Side-chain replacements in a minibinder against an archaeal zinc beta-ribbon protein

The target was the PF0610-like rubredoxin-like zinc beta-ribbon domain-containing protein from Archaea.

Target sequence: MTRCRDIIELLSKQAMTLRELAEWFHADTKELLIDLEHISQIIKPGKLVMDPSVCRTCGYVFKDRENRRRPSKCPKCKAEKVSEPVFSIEI

Starting binder sequence: MEEIKRELEIASRELEKAQEELKILRRLIAKNAGDPRLYDILEKEKREVMQIFLFLFKLIKDLEEILNQ

This is the structural model for those sequences.
Amino acid sequence: MTRCRDIIELLSKQAMTLRELAEWFHADTKELLIDLEHISQIIKPGKLVMDPSVCRTCGYVFKDRENRRRPSKCPKCKAEKVSEPVFSIEI
Amino acid sequence: MEEIKRELEIASRELEKAQEELKILRRLIAKNAGDPRLYDILEKEKREVMQIFLFLFKLIKDLEEILNQ
């Protein structure tokens, strides 16, 4: 897929959120989530890195979350100020 | 195509500069996530530099394509 190759090249040069990727490619976030999952499988030994979301109110880090979508609510303090996860590709 | 090669070199240097600025901004945003005013200022700056980075990313790809014809 041409878009998958472009995502790989872009994320190898710059960390980006799902929203930033969607704006650049004029694509639905659902489509990009599928692309990211496919990319994570095919780029080995390279790695798709996800810097986790953080609650901006209490600092809770969503560190063991497999879901690549932005969480809507912090489980600790119930605030909705949760940062977007940031994706990059190493190697 | 001497001019296109020169433009590619300039764009590549500017891309690297934007990459470094984004790296710094990401660290500052993470460090200051508890300060809503500074967080918003830094996020706005990051969006502006990201637009510059993406413009340069596309420009470089276009220039490379011309050179390969």

All structures and effects on binding described here were computed predictions, not measurements.

Step 1. The replacement L22A, in the binder's first helix, sharply reduced predicted binding relative to the starting design, which remained the baseline. Leu22 had rested against target Gln14, and with alanine the binder could not be placed reliably on the target. A lone methyl group was presumably too short to supply the same packing.

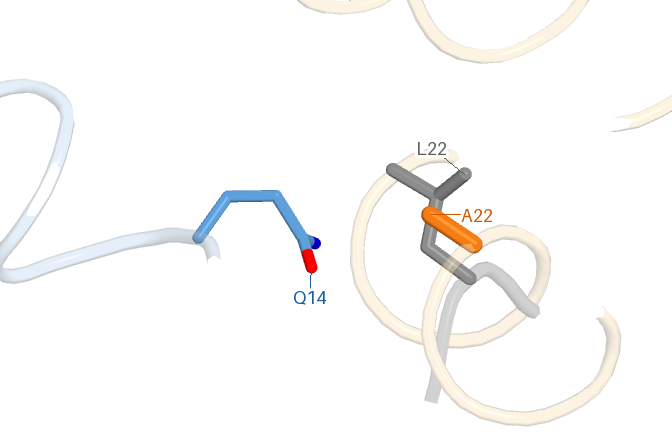
L22A beside target Gln14, with the old side chain in gray, the new one in orange and the target residue in blue. Throughout, dashed lines are the polar contacts of just the one model drawn; some don't hold up in repeat predictions, and the text doesn't count them.

Step 2. Adding F57Y to the binder's second helix was predicted to tighten binding, and this variant became the baseline. Tyrosine lay against target Glu9, Leu10 and Lys13, just as phenylalanine had, so the contacts did not explain the gain. A ring with a polar hydroxyl may have better suited a patch where a leucine was flanked by charges.

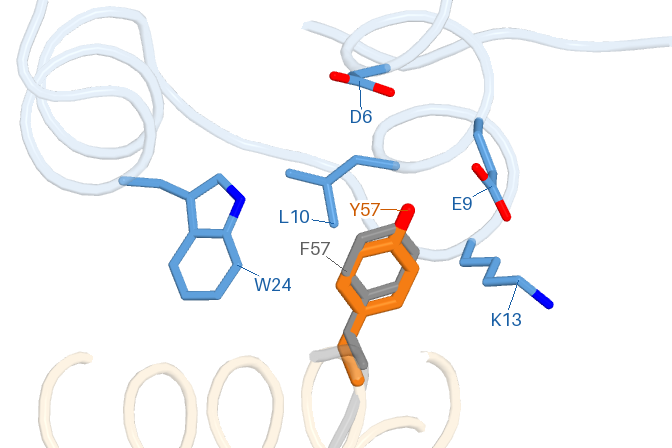
F57Y with target Asp6, Glu9, Leu10, Lys13 and Trp24.

Step 3. The L38K change, in the second helix, seemed to do little to modelled binding and was not kept. Neither side chain made steady contact with the target. Elsewhere, binder Ala33 lost its packing against target Arg56, as did binder Tyr57 against target Glu9, at no evident cost.

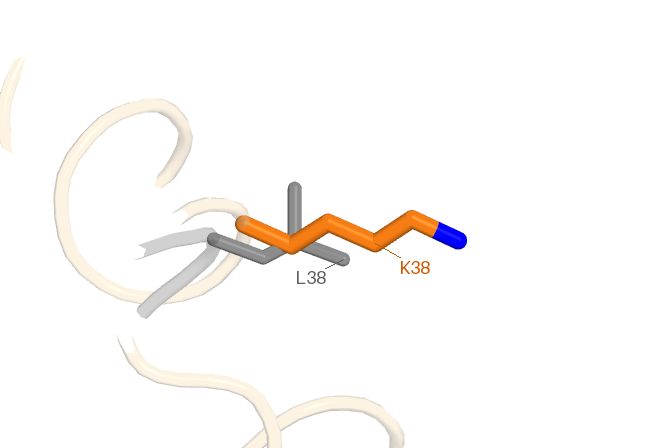
L38K, with no target residue near enough to be drawn.

Step 4. The binder bearing I24R+G34S+R37E was predicted to hold the target better than the baseline, and all three replacements were carried forward. Binder positions 24 and 37, one in each helix, had no lasting target contact before or after, while loop position 34 only grazed target Arg56 as either glycine or serine. The contacts offered no explanation, and no single replacement could be credited.

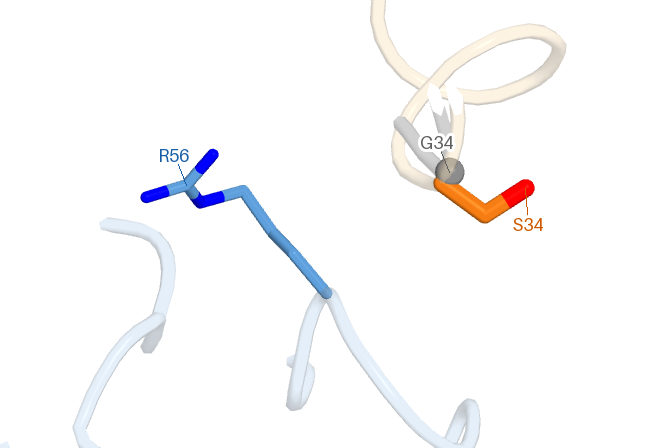
G34S with target Arg56.

Step 5. Y57D was computed to disfavor complex formation strongly and was discarded. The binder's tyrosine had covered target Glu9, Leu10 and Lys13. Aspartate formed a salt bridge with Lys13 but put its negative charge close to Glu9. Binder Phe53 also lost contact with target Leu10, and binder Arg47 approached the similarly charged target Arg19. The new ion pair apparently could not offset the missing ring and the added repulsion.

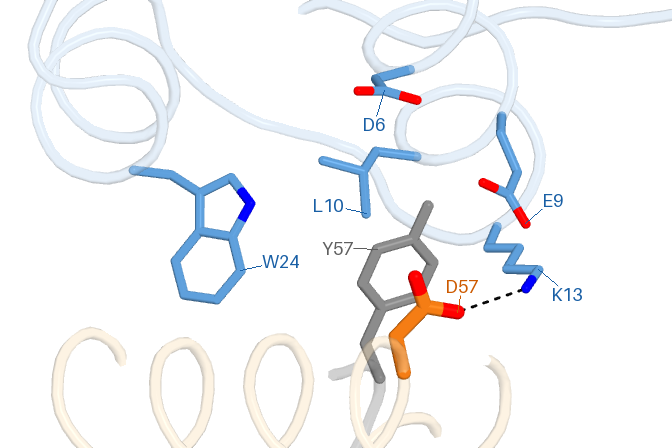
Y57D with target Asp6, Glu9, Leu10, Lys13 and Trp24.

Step 6. Variant Q19I+K46L+K58Y gave a large loss of predicted affinity, and the baseline stood. Binder Gln19, in the first helix, had hydrogen-bonded to the backbone of target Lys13. In the second helix, Lys46 had paired with target Glu20 and Lys58 had leaned on target Trp24. The variant had no dependable docked arrangement. Exchanging two polar partners for hydrocarbons was a plausible cause, although the three effects could not be separated.

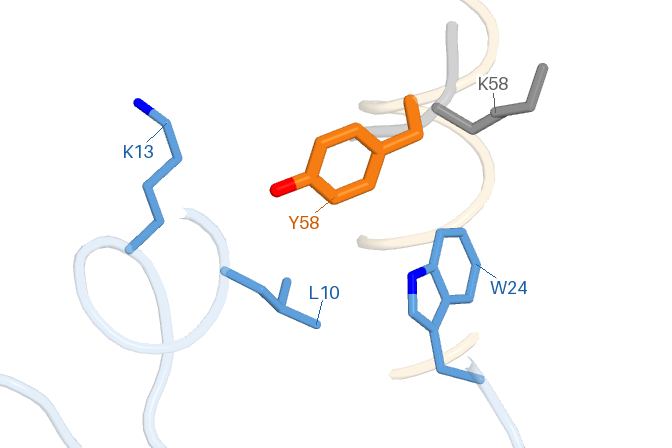
K58Y, with the variant superimposed on the earlier design's pose, beside target Leu10, Lys13 and Trp24.

Step 7. With P36D, predicted binding improved, and the variant became the baseline. Pro36, near the start of the binder's second helix, had made no steady target contact. Aspartate formed salt bridges with Arg56 and Lys81, both in target loops, and the backbone of binder Ala33 gained a hydrogen bond to that arginine. The carboxylate appeared to complement a positive patch that proline could not use.

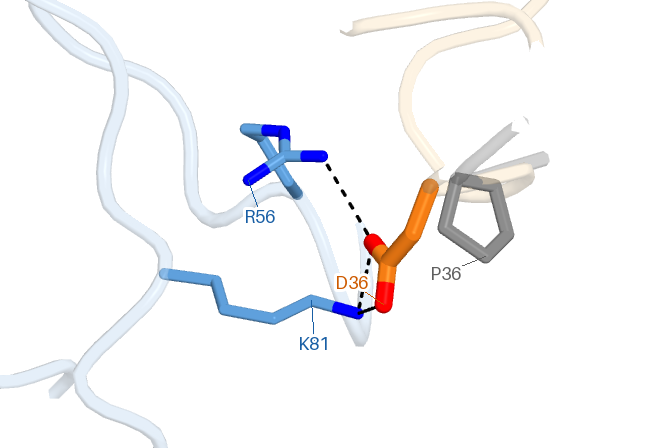
P36D with target Arg56 and Lys81.

Step 8. Introducing F53Q into the second helix was expected to make binding much weaker, so it was dropped. Binder Phe53 had packed against target Leu10, Lys13 and Gln14, whereas glutamine hydrogen-bonded to Gln14 and touched target Trp24. Binder Gln19 lost its bond to the target backbone, and binder Leu22 and Met50 both parted from Gln14, although binder Arg26 gained a salt bridge with target Glu20. The ring probably helped seat the surrounding interface.

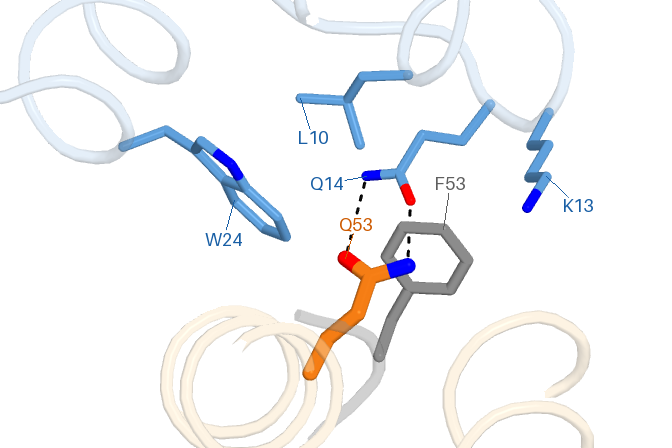
F53Q with target Leu10, Lys13, Gln14 and Trp24.

Step 9. The E21R+D36P+Y57F change seemed to hurt modelled binding badly and was rejected. Position 21, in the binder's first helix, had no steady target contact in either form. Restoring Pro36 removed the salt bridges to target Arg56 and Lys81, and binder Ala33 lost its hold on Arg56. Binder Phe57 kept the packing against target Leu10 and Lys13 and added Glu9. Undoing two earlier gains fitted the result, but a contribution from E21R could not be excluded.

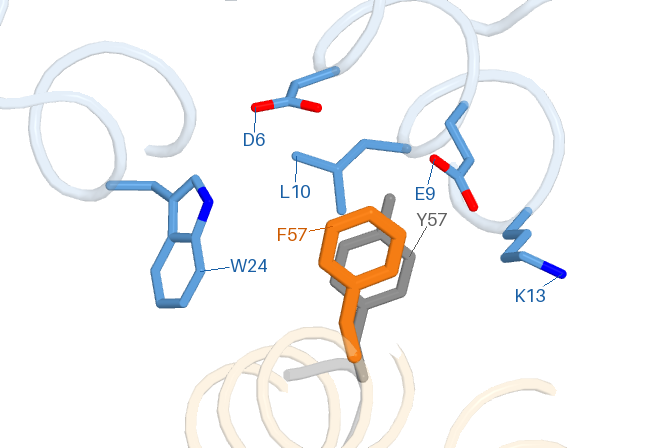
Y57F with target Asp6, Glu9, Leu10, Lys13 and Trp24.

Step 10. The binder bearing Q19N+F53T+K58Y was predicted to stick far less well than the baseline and was set aside. The shorter Asn19 lacked glutamine's hydrogen bond to the backbone of target Lys13. Thr53 merely brushed target Gln14 and Trp24, in place of the ring's broad packing, and binder position 58 only skimmed Trp24 before and after. Binder Met50 and Leu54 also lost packing, while the bridge from binder Arg26 to target Glu20 reappeared. The resemblance to step 8 suggested, without proving, a role for the missing Phe53.

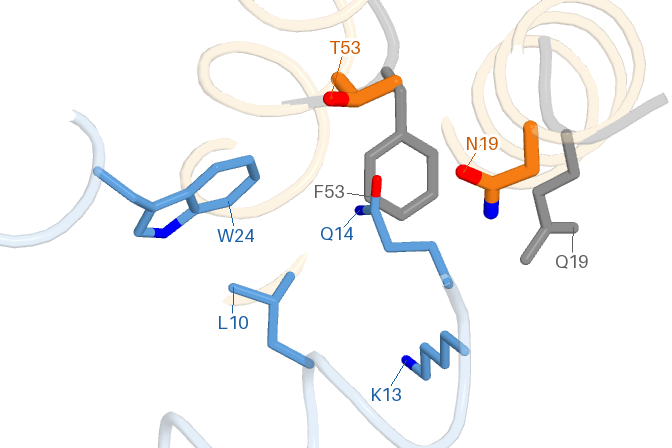
F53T+Q19N with target Leu10, Lys13, Gln14 and Trp24.

Step 11. L54V, in the second helix, was predicted to disfavor the complex heavily and was not retained. Leucine had reached target Leu10, Met16 and Trp24, but valine reached only Trp24, and binder Phe53 lost contact with target Lys13. Though still hydrophobic, the shorter, beta-branched valine was probably unable to span this nonpolar patch.

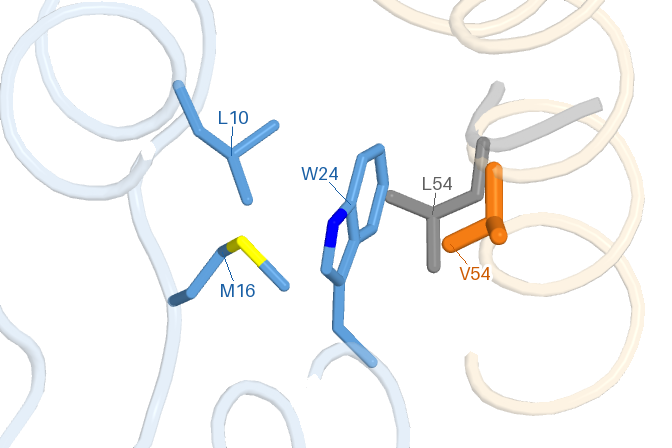
L54V with target Leu10, Met16 and Trp24.

Step 12. Variant Y39E+F53Q+L54Y showed a steep fall in predicted affinity, leaving the baseline in place. Tyr39, in the binder's second helix, had lain against target Arg56, while binder Phe53 and Leu54 had covered the surface around target Leu10. No trustworthy model of the complex emerged. F53Q had been very damaging alone, so little could be concluded about the other two replacements.

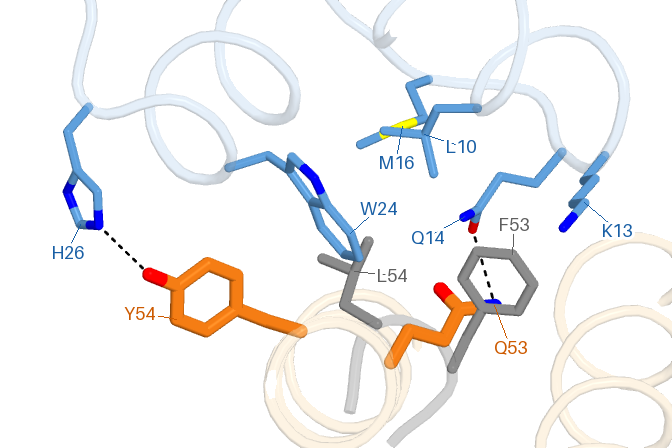
F53Q+L54Y with target Leu10, Lys13, Gln14, Met16, Trp24 and His26.

Step 13. With L54M, predicted binding deteriorated, and leucine was kept. Methionine preserved the contacts with target Leu10 and Trp24 but not Met16, and binder Phe53 again separated from target Lys13. The penalty was smaller than with valine, consistent with a longer side chain covering more of the patch without matching leucine's branched shape.

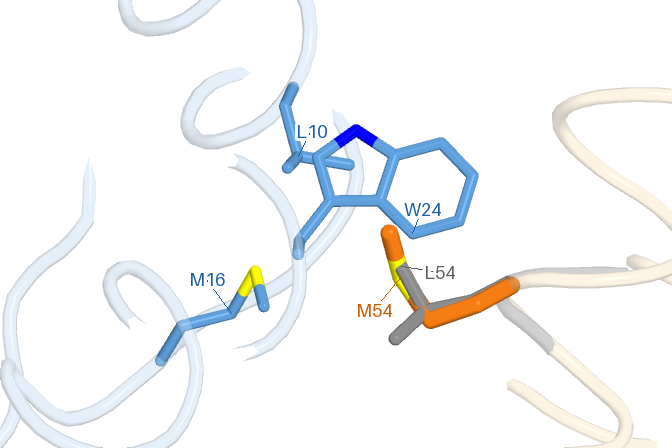
L54M with target Leu10, Met16 and Trp24.

Step 14. Adding D36E+M50N+F53I was expected to weaken binding greatly, and none of these second-helix replacements was carried forward. Binder Asp36 had bridged target Arg56 and Lys81, binder Met50 had packed against target Gln14 and Met16, and the ring at position 53 had covered target Leu10, Lys13 and Gln14. The variant could not be docked with confidence. Since glutamate preserved the charge, disrupted packing seemed the likelier cause, though no replacement was isolated.

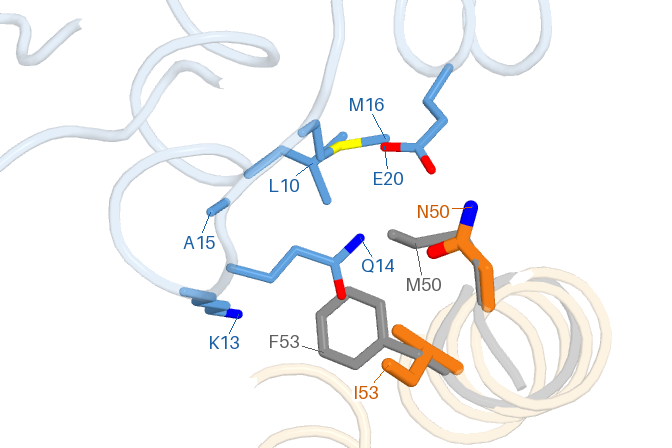
M50N+F53I with target Leu10, Lys13, Gln14, Ala15, Met16 and Glu20.

Step 15. The L22A+M50Q+Q51M change appeared very harmful to computed binding and was discarded. Binder Ala22 scarcely reached target Gln14. Binder Gln50 gave up methionine's packing against target Gln14 and Met16, instead touching and hydrogen-bonding to target Glu20. Binder position 51 lost a glancing contact with target Glu23, and binder Arg26 gained one with target Val86 through packing. Given step 1, L22A might have been enough to cause the loss.

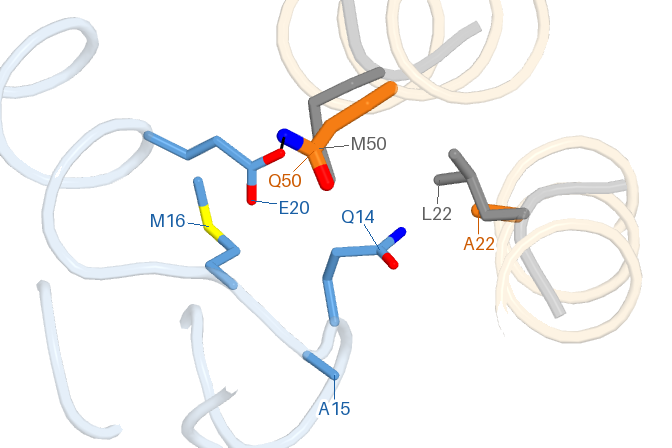
M50Q+L22A with target Gln14, Ala15, Met16 and Glu20.

Step 16. The binder bearing R26L, in the first helix, was predicted to bind about as well as the baseline, which was retained. Arginine had hydrogen-bonded to target Gln14 and the backbone of target Ala15, whereas leucine hardly met either. Those bonds apparently contributed little overall, perhaps because exposed polar groups can bond to water nearly as well.

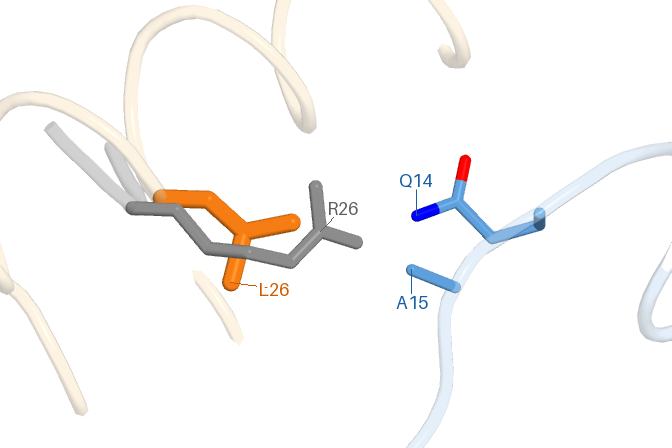
R26L with target Gln14 and Ala15.

Step 17. M50R was computed to disfavor complex formation severely and was rejected. Binder Met50 had fitted against target Gln14 and Met16, but with arginine no reliable binding mode was found. A bulkier, charged group was probably hard to accommodate where a flexible nonpolar chain had met the target's methionine.

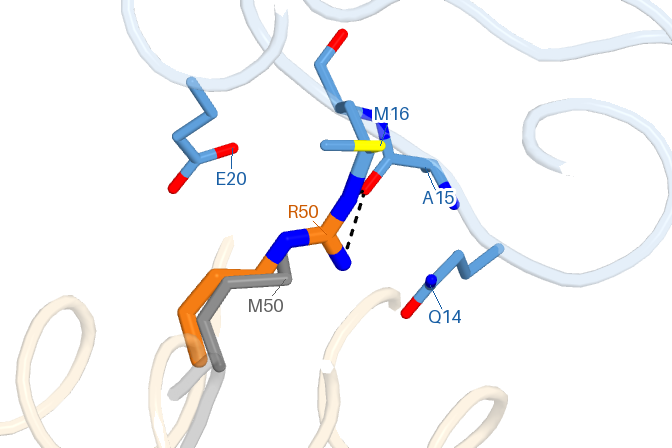
M50R with target Gln14, Ala15, Met16 and Glu20.

Step 18. Variant K46D produced a large drop in predicted affinity and was not adopted. Binder Lys46 had formed a salt bridge with target Glu20, and with aspartate the binder's placement became uncertain. Reversing the charge presumably turned attraction into repulsion, and the same bridge had been among the features removed in step 6.

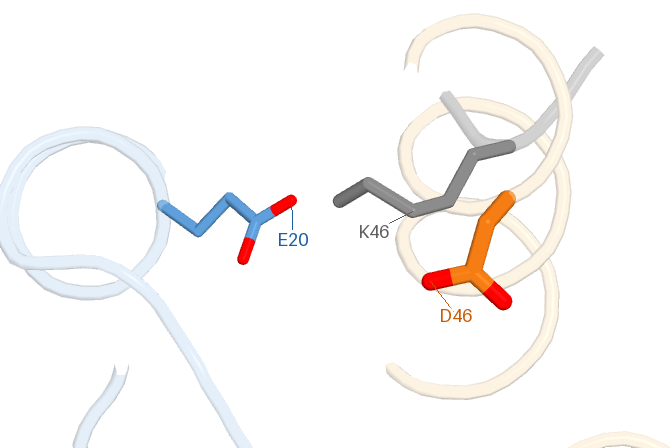
K46D with target Glu20.

The best design overall was the baseline established in step 7, carrying I24R+G34S+P36D+R37E+F57Y. It was predicted to bind far better than the starting design, and its interface was modelled with confidence.

Final binder sequence: MEEIKRELEIASRELEKAQEELKRLRRLIAKNASDDELYDILEKEKREVMQIFLFLYKLIKDLEEILNQ

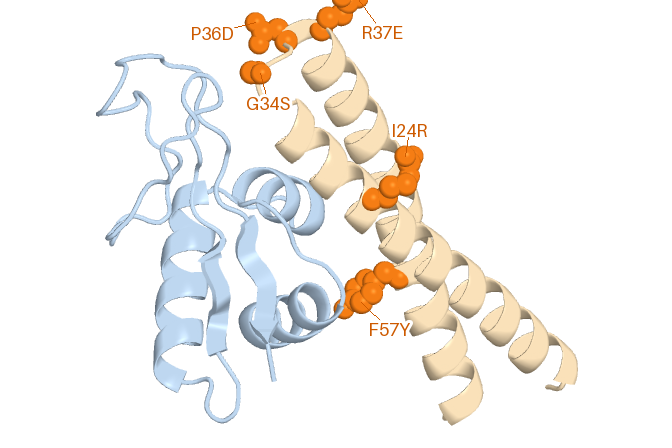
The final complex, with the target in pale blue, the binder in pale orange and the side chains that differ from the start as orange spheres.

The predictions favored a binder whose second helix laid large, mostly nonpolar side chains over target Leu10, Lys13, Gln14, Met16 and Trp24. Among the residues tried, the best were methionine at binder position 50, phenylalanine at 53, leucine at 54 and an aromatic ring at 57, preferably tyrosine. The first helix supported them with Leu22 against target Gln14. Binder Gln19 bonded to the target backbone and binder Tyr39 packed against target Arg56, but neither was tested alone.

Around this core, the predictions favored complementary charges: binder Asp36 facing target Arg56 and Lys81, and binder Lys46 facing target Glu20. Binder Lys61 also paired with target Glu9, though it was never varied. Binder positions 26 and 38 each tolerated the one replacement tried, and I24R+G34S+R37E helped as a group for reasons that remained unclear. The changes to avoid were shortening or reshaping the core leucines, putting polar or charged side chains in place of Met50 or Phe53, and setting an acid beside target Glu9 or Glu20. In these models, a new hydrogen bond or salt bridge did not make up for lost core packing.